The target is a DUF5329 domain-containing protein from Thiothrix.

Target sequence: MQRRLGWVFGLWILWSVPAWASDYQQEIKHLLNYIKTTDCDYQRNGLTYTGSEAVVHVQRKYDYFQAKINSAEDFVRLCATKSELTGQAYQVQCPNQAKQTSAAWLLKELQQFRQ

Starting binder sequence: MKDYYKKFFNALKKKVKKYGSKKVKKLFKKLEKSFNKGKVSVKILKKMLKATKNIKIRLVIIAFIKAAESKDIDPEKLLIFLNLDVDDD

A model of the two together, with the target as the first chain:
């Protein structure tokens, strides 16, 4: 009985540590899907994109910056905030809403996802 | 001439050919004459930037100016950022 209980607790601790270490990767996956499936207009460098178009761009930046990303906030800052060339903030305009920055839009969703 | 200037120049040539106005194409010919003499004319690049509203041309010009003027940015990173920002055909 004690050997089985100790083994089961050890497995839970091991699974908890790997699951905790990947929590921000699951958050990033959620944000990528949130971009992909949005009905909002995604705007960068003066052009307007659908969610399915915008996520391709954000994924390319994620692939490039991946080694520097250690949180969902790093992902938003590096991949979905602004053009590296122009410094212009990416914008989102949802139906019947005021335009907002991509960073603010994604950080609100991240906060809700974490709840 | 550094190899990355040729990459920026060729990227600009492609965008000007596809999207450039008559004025922008005329300025590009002046840039090309200077470039063939081994000089990157930032003055002409800035004139081209003022002459066009086409974002694909503007992004290449901005990257090229940064490569020619900036001491703080790796030109190979500027090429990567250009390729990330410009959705080409």
């Amino acid at each position: 009985m004690q050997r089985r209980l100790g083994w089961v607790f050890g497995l839970w601790i091991l699974w908890s540590v790997p699951a905790w270490a990947s929590d921000y990767q699951q958050e990033i996956k959620h944000l990528l899907n949130y971009i992909k499936t949005t009905d909002c207009d995604y705007q960068r460098n003066g052009l307007t994109y659908t969610g399915s178009e915008a996520v391709v761009h954000v994924q390319r930046k994620y692939d490039y910056f991946q080694a520097k990303i250690n949180s969902a906030e790093d992902f938003v800052r590096l991949c979905a905030t602004k053009s590296e060339l122009t410094g212009q903030a990416y914008q989102v305009q949802c139906p019947n809403q005021a335009k907002q920055t991509s960073a603010a839009w994604l950080l609100k969703e991240l906060q809700q996802f974490r709840q | 001439m550094k190899d990355y200037y040729k990459k920026f120049f060729n990227a600009l040539k492609k965008k000007v050919k596809k999207y450039g106005s008559k004025k922008v194409k005329k300025l590009f010919k002046k840039l090309e004459k200077s470039f063939n003499k081994g000089k990157v004319s930032v003055k002409i690049l800035k004139k081209m930037l003022k002459a066009t509203k086409n974002i694909k041309i503007r992004l290449v010009i901005i990257a090229f100016i940064k490569a020619a003027e900036s001491k703080d940015i790796d030109p190979e990173k500027l090429l990567i950022f250009l390729n990330l920002d410009v959705d080409d055909d």

All structures and outcomes here come from computed predictions of the interface, not from measurements of binding.

Problem: How do L82I and D85N, in binder helix 5, affect the starting design?

Solution: The mutant ranks far lower. In this first parent, L82 rests against target L85, while D85 hydrogen-bonds to target R44, N45 and S83. The mutant has no reliable modelled placement, so its contacts cannot be compared.

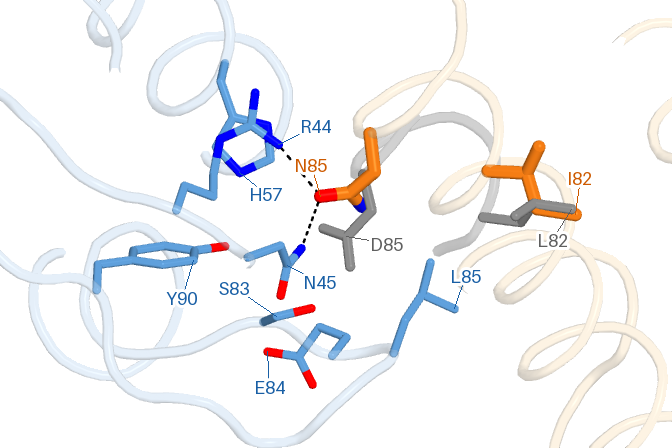
L82I and D85N near target R44, N45, S83 and L85, with old side chains gray, new ones orange and target residues blue. Dashes in these pictures mark polar contacts in a single prediction; a bond that most other predictions lack is treated as absent in the text.

Problem: What happens with A63V in helix 4 and L78D in helix 5?

Solution: Predicted binding is much weaker, and the binding position is uncertain. A63 packs against target L85, and L78 grazes it. Extra bulk or a charge may fit poorly beside that leucine.

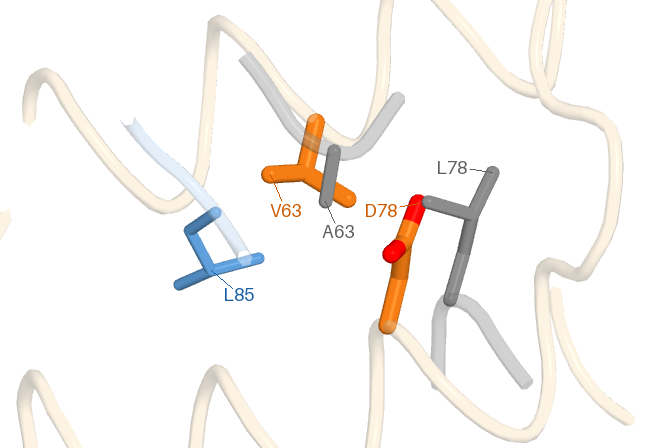
A63V and L78D beside target L85.

Problem: How does helix 5 respond to F81Y and L82E?

Solution: The pair is computed to be strongly unfavorable. The binder shifts: Y81 keeps F81's packing on target Y64, F65 and E84 but loses target L85, and binder I80 leaves target Y64. E82 gains hydrogen bonds and a salt bridge to target R44, which may not repay the cost of partly burying a charge.

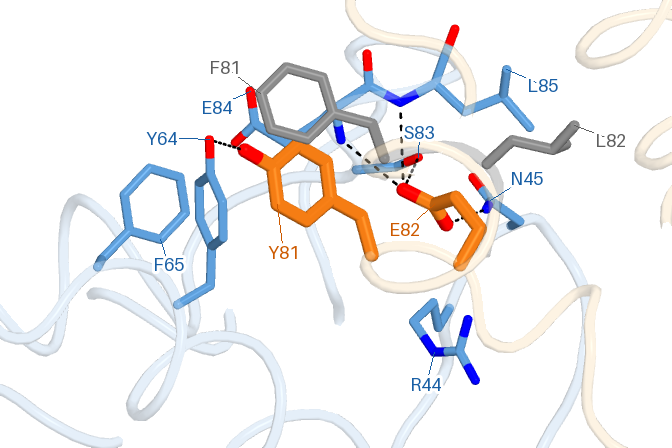
F81Y and L82E with target R44, Y64, F65 and L85.

Problem: What follows from L84V in helix 5 and D87S in the tail?

Solution: This mutant falls far below the parent. V84 retains L84's packing on target R60 and K61, but S87 gives up the salt bridge to target R44 and the hydrogen bond to target Y49, a plausible cost.

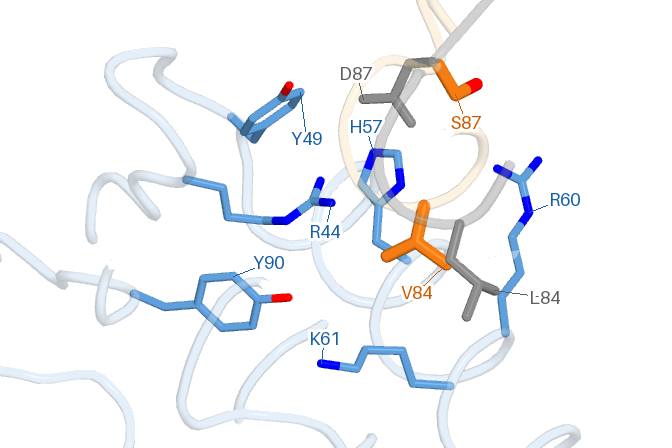
L84V and D87S with target R44, Y49, R60 and K61.

Problem: How does K66R in helix 4 fare alongside F81H and D85F?

Solution: It ranks far lower, with no dependable model of the complex. K66 only brushes target L85. The other mutations put a polar ring at a packing position and remove D85's hydrogen-bonding side chain; either could matter.

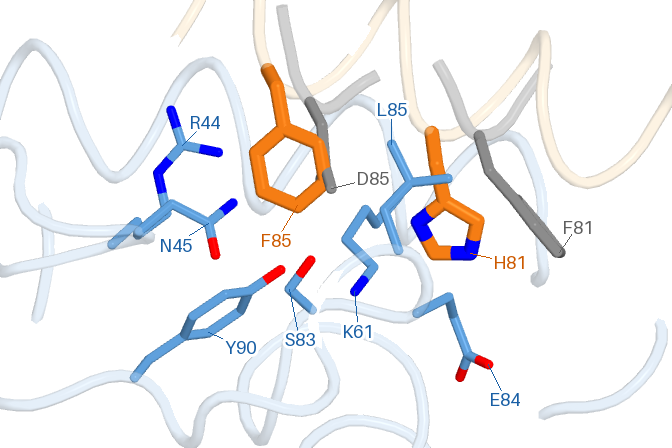
F81H and D85F with target R44, N45, E84 and L85.

Problem: What do I55L and L59M do in helix 4?

Solution: They make predicted binding much weaker. Position 55 trades target N45 for G46 while keeping L47, and M59 adds target N45 to its contact with L85. These small changes do not explain the drop.

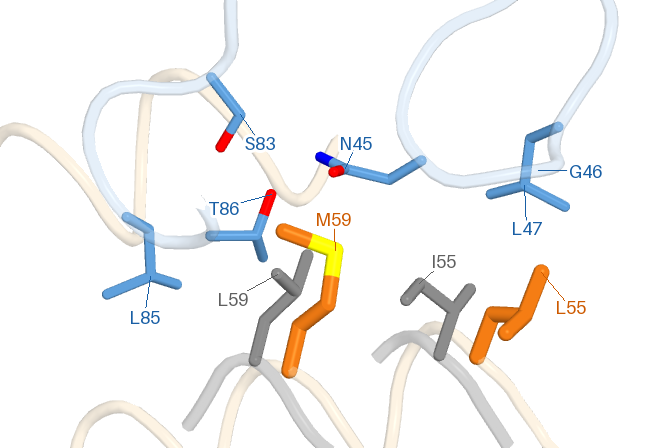
I55L and L59M with target N45, G46, L47 and L85.

Problem: What is the effect of K77I, F81D and D85E, all in helix 5?

Solution: Predicted binding is stronger, and this mutant becomes the parent. The binder repositions. K77 sat near the like charge of target K68, whereas I77 packs on target K61, Y64, F65 and E84, largely taking over F81's role. D81 forms a salt bridge with target K61 and hydrogen-bonds to target Y90 and the backbone of target E84 and L85. E85 trades D85's hydrogen bonds for a salt bridge with target R60.

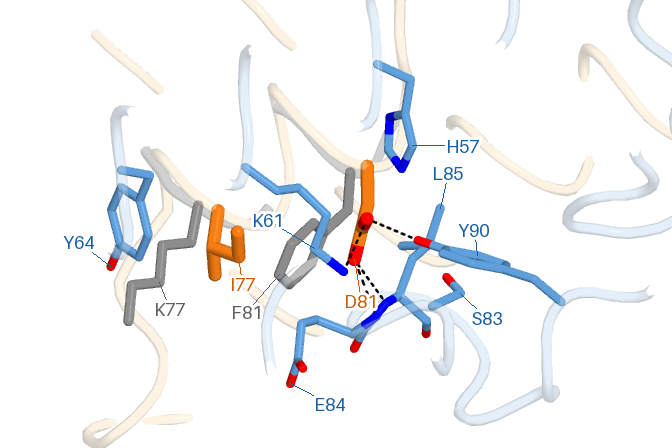
K77I and F81D with target K61, Y64, E84 and Y90, the old binder overlaid on the new pose.

Problem: How does this parent respond to A63F and L82I?

Solution: Its ranking drops sharply. Both positions keep their contact with target L85, faint for 63, but binder D81 loses its salt bridge to target K61. The altered shapes may disturb helix 5 indirectly.

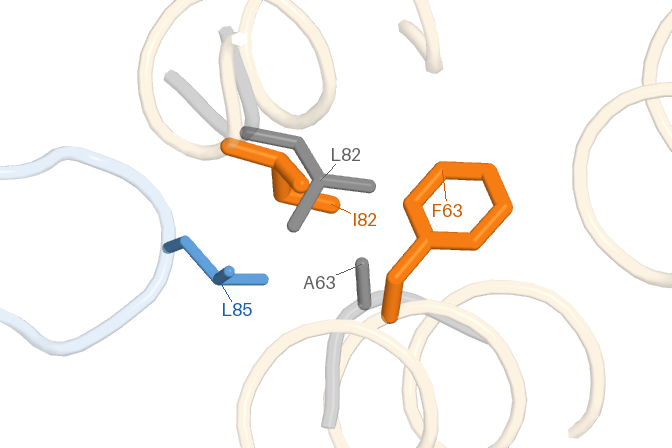
A63F and L82I beside target L85.

Problem: What does D81M do on its own?

Solution: It is computed to be highly unfavorable. The binder shifts, and M81 packs on target Y64, F65, E84 and L85, as F81 once did. The aspartate's salt bridge and hydrogen bonds disappear, suggesting that with I77 present, position 81 is better used for polar bonding.

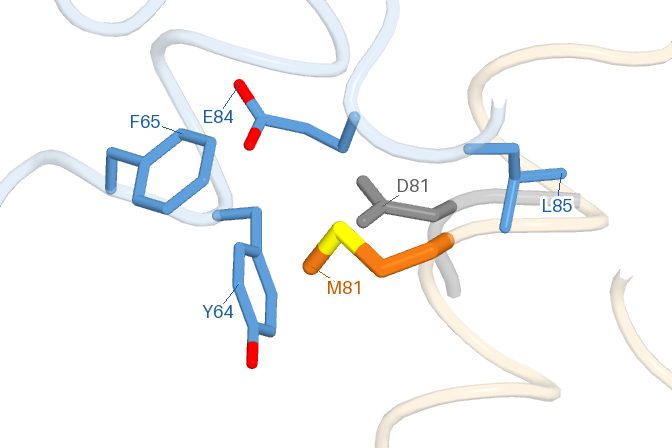
D81M with target Y64, F65, E84 and L85, the old binder overlaid on the new pose.

Problem: Where do L59E, I77Y and L82F leave the design?

Solution: It ranks well below the parent. Y77 keeps I77's partners and F82 adds target N45, but E59 loses L59's packing on target N45 and L85. A charge may suit that spot poorly, though the larger rings could also contribute.

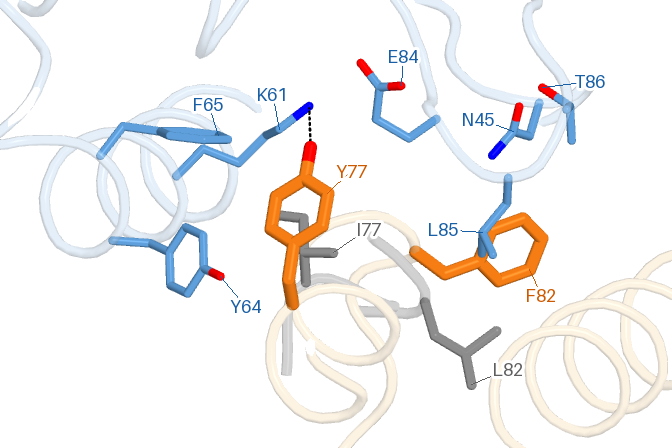
I77Y and L82F with target N45, Y64, F65 and L85.

Problem: What comes of combining A63S, I80M and E85K?

Solution: Predicted binding is weaker. S63 engages target L85 more than A63 does, and M80 adds target K61 to I80's packing on R60 and Y64. However, K85 loses the salt bridge to target R60, and its positive charge probably suits this basic surface poorly.

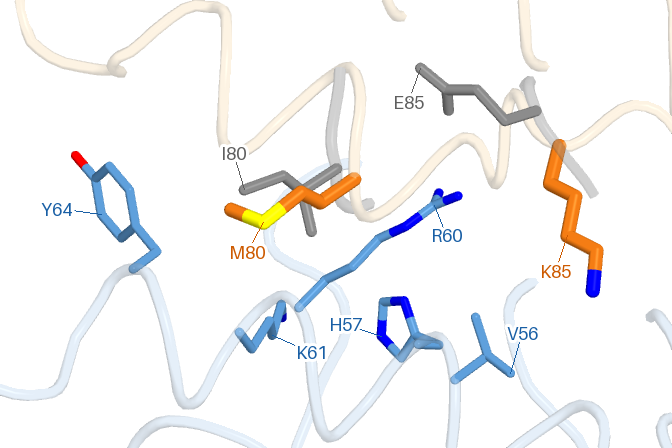
I80M and E85K with target V56, R60, K61 and Y64.

Problem: How do L59F, E76N and V86L compare with the parent?

Solution: The mutant ranks lower. F59 exchanges target L85 for T86, N76 loses most of E76's contact with target Y64, and position 86 still has no lasting partner. Binder D81 also loses its hydrogen bond to target Y90. Any of these losses could contribute.

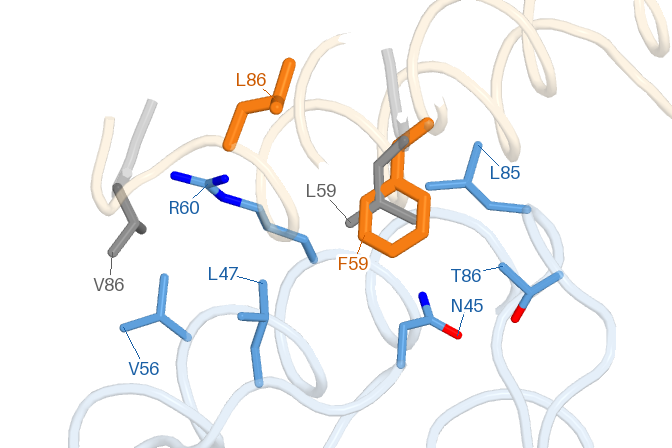
L59F and V86L with target N45, R60, L85 and T86.

Problem: What happens when I77V shortens a helix 5 side chain?

Solution: The mutation is computed to be unfavorable. V77 still packs on target Y64, F65 and E84 but no longer reaches K61. Isoleucine's extra carbon appears to fill this site better.

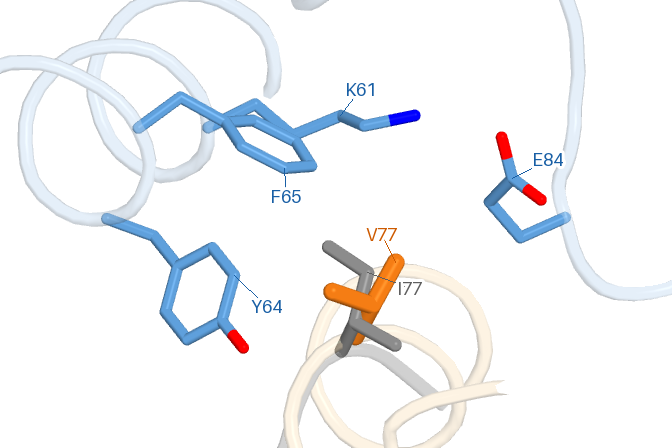
I77V with target K61, Y64, F65 and E84.

Problem: What about A63L, I77T and V86F together?

Solution: Predicted binding is far weaker, and no trustworthy placement emerges. Threonine is smaller and more polar than I77, so probably suits target Y64 and F65 less well. The larger residues at 63 and 86, positions with little or no target contact, cloud that explanation.

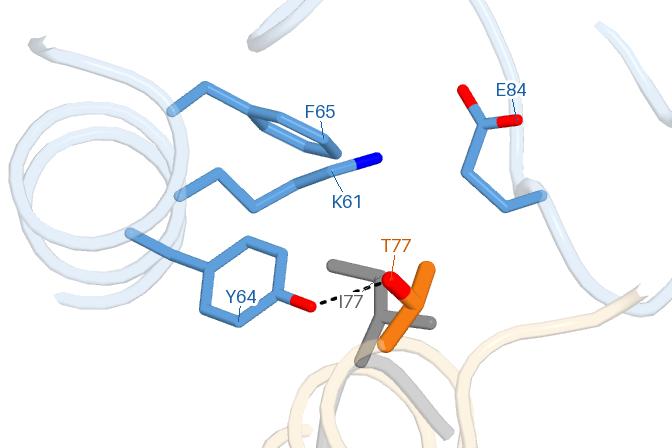
I77T with target K61, Y64, F65 and E84.

Problem: What does L84A, near the end of helix 5, change?

Solution: The mutant ranks higher and is the new parent. L84 has no persistent contact, whereas A84 packs on target H57 and hydrogen-bonds through its backbone to target R44 and Y49. The small side chain probably lets the helix approach more closely. Binder E85 now forms its salt bridge with target R44.

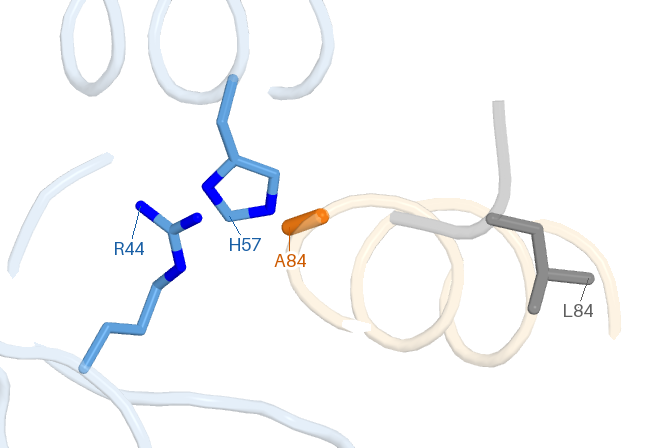
L84A with target R44 and H57, the old binder overlaid on the new pose.

Problem: How do the loop mutations I73L and D74Y fare with E85D?

Solution: Together they are computed to be very unfavorable. Y74 loses D74's hydrogen bond to target Y64, and position 73 loses a faint contact with target E84. D85 keeps the salt bridge to target R44 but packs less extensively than E85. Binder K66 also loses its bond to the backbone of target L85.

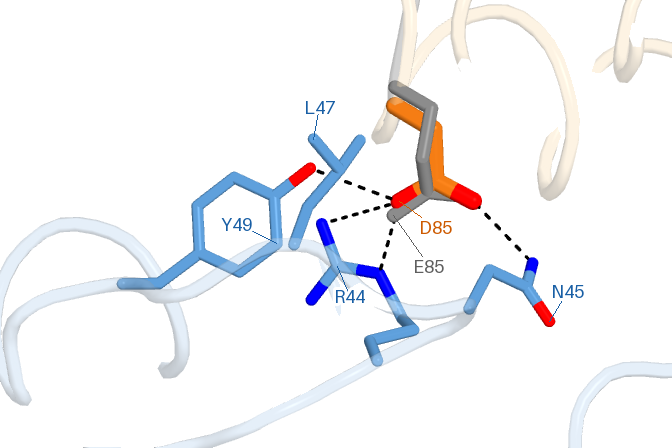
E85D with target R44, N45, L47 and Y49.

Problem: What results from K66N, A84V and D87P?

Solution: Predicted binding weakens greatly. N66 lacks K66's hydrogen bonds to the backbone of target E84 and L85. V84 keeps target H57 but loses the backbone bonds to target R44 and Y49, while P87 merely skims Y49. Lysine's reach and alanine's compactness may both matter.

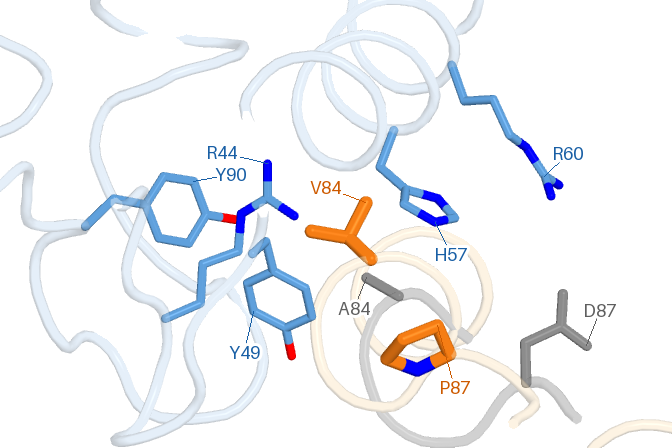
A84V and D87P with target R44, Y49 and H57.

Problem: What do A11Y in helix 1 and N83E in helix 5 bring?

Solution: They give stronger predicted binding and are carried forward. Neither original residue contacts the target consistently, nor does Y11. E83 forms a salt bridge with target R60, and binder I80 regains packing there. That points to N83E, although it is never tested alone.

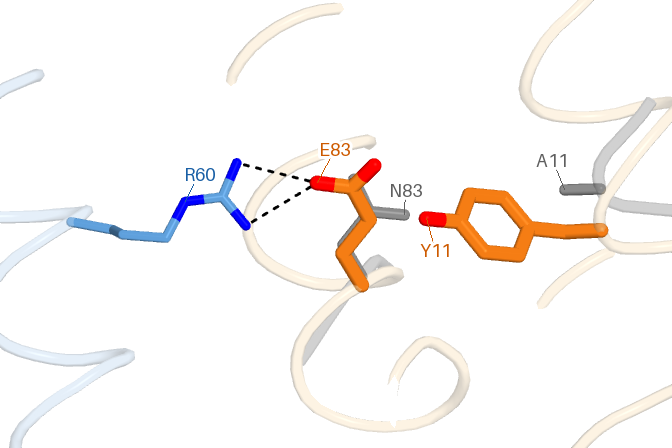
A11Y and N83E, with target R60.

The best design carries A11Y, K77I, F81D, N83E, L84A and D85E. It ranks far above the start, and its interface is predicted with confidence.

Final binder sequence: MKDYYKKFFNYLKKKVKKYGSKKVKKLFKKLEKSFNKGKVSVKILKKMLKATKNIKIRLVIIAFIKAAESKDIDPEILLIDLEAEVDDD

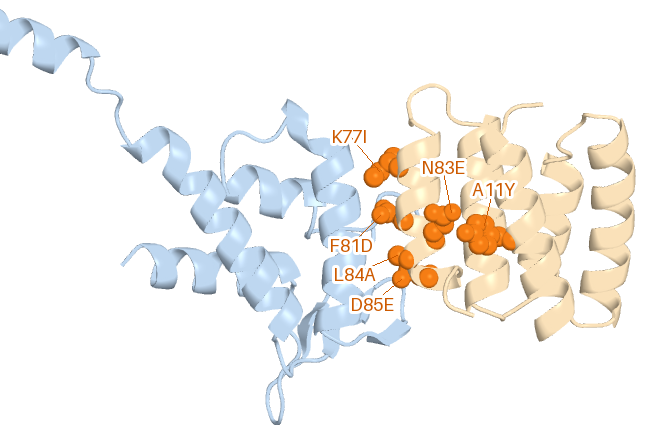
The final complex, with the target pale blue, the binder pale orange and side chains changed from the start as orange spheres.

For this target, the predictions favor nonpolar packing combined with well-placed acids, mostly on binder helix 5. Isoleucine at 77 covers target Y64 and F65, while aspartate at 81 and glutamates at 83 and 85 pair with target K61, R60 and R44, respectively. Alanine at 84 suits the close approach to target R44, Y49 and H57. In support, binder L59, I62, L78 and L82 surround target L85, K66 bonds to the neighboring target backbone, and D74 and I80 meet target Y64.

The clearest changes to avoid are shortening I77 and replacing D81 with a nonpolar residue in this arrangement. More tentatively, because the evidence comes from combined mutations, the predictions disfavor a positive charge at 85, larger residues at 63 or 84, and acids in place of the leucines around target L85.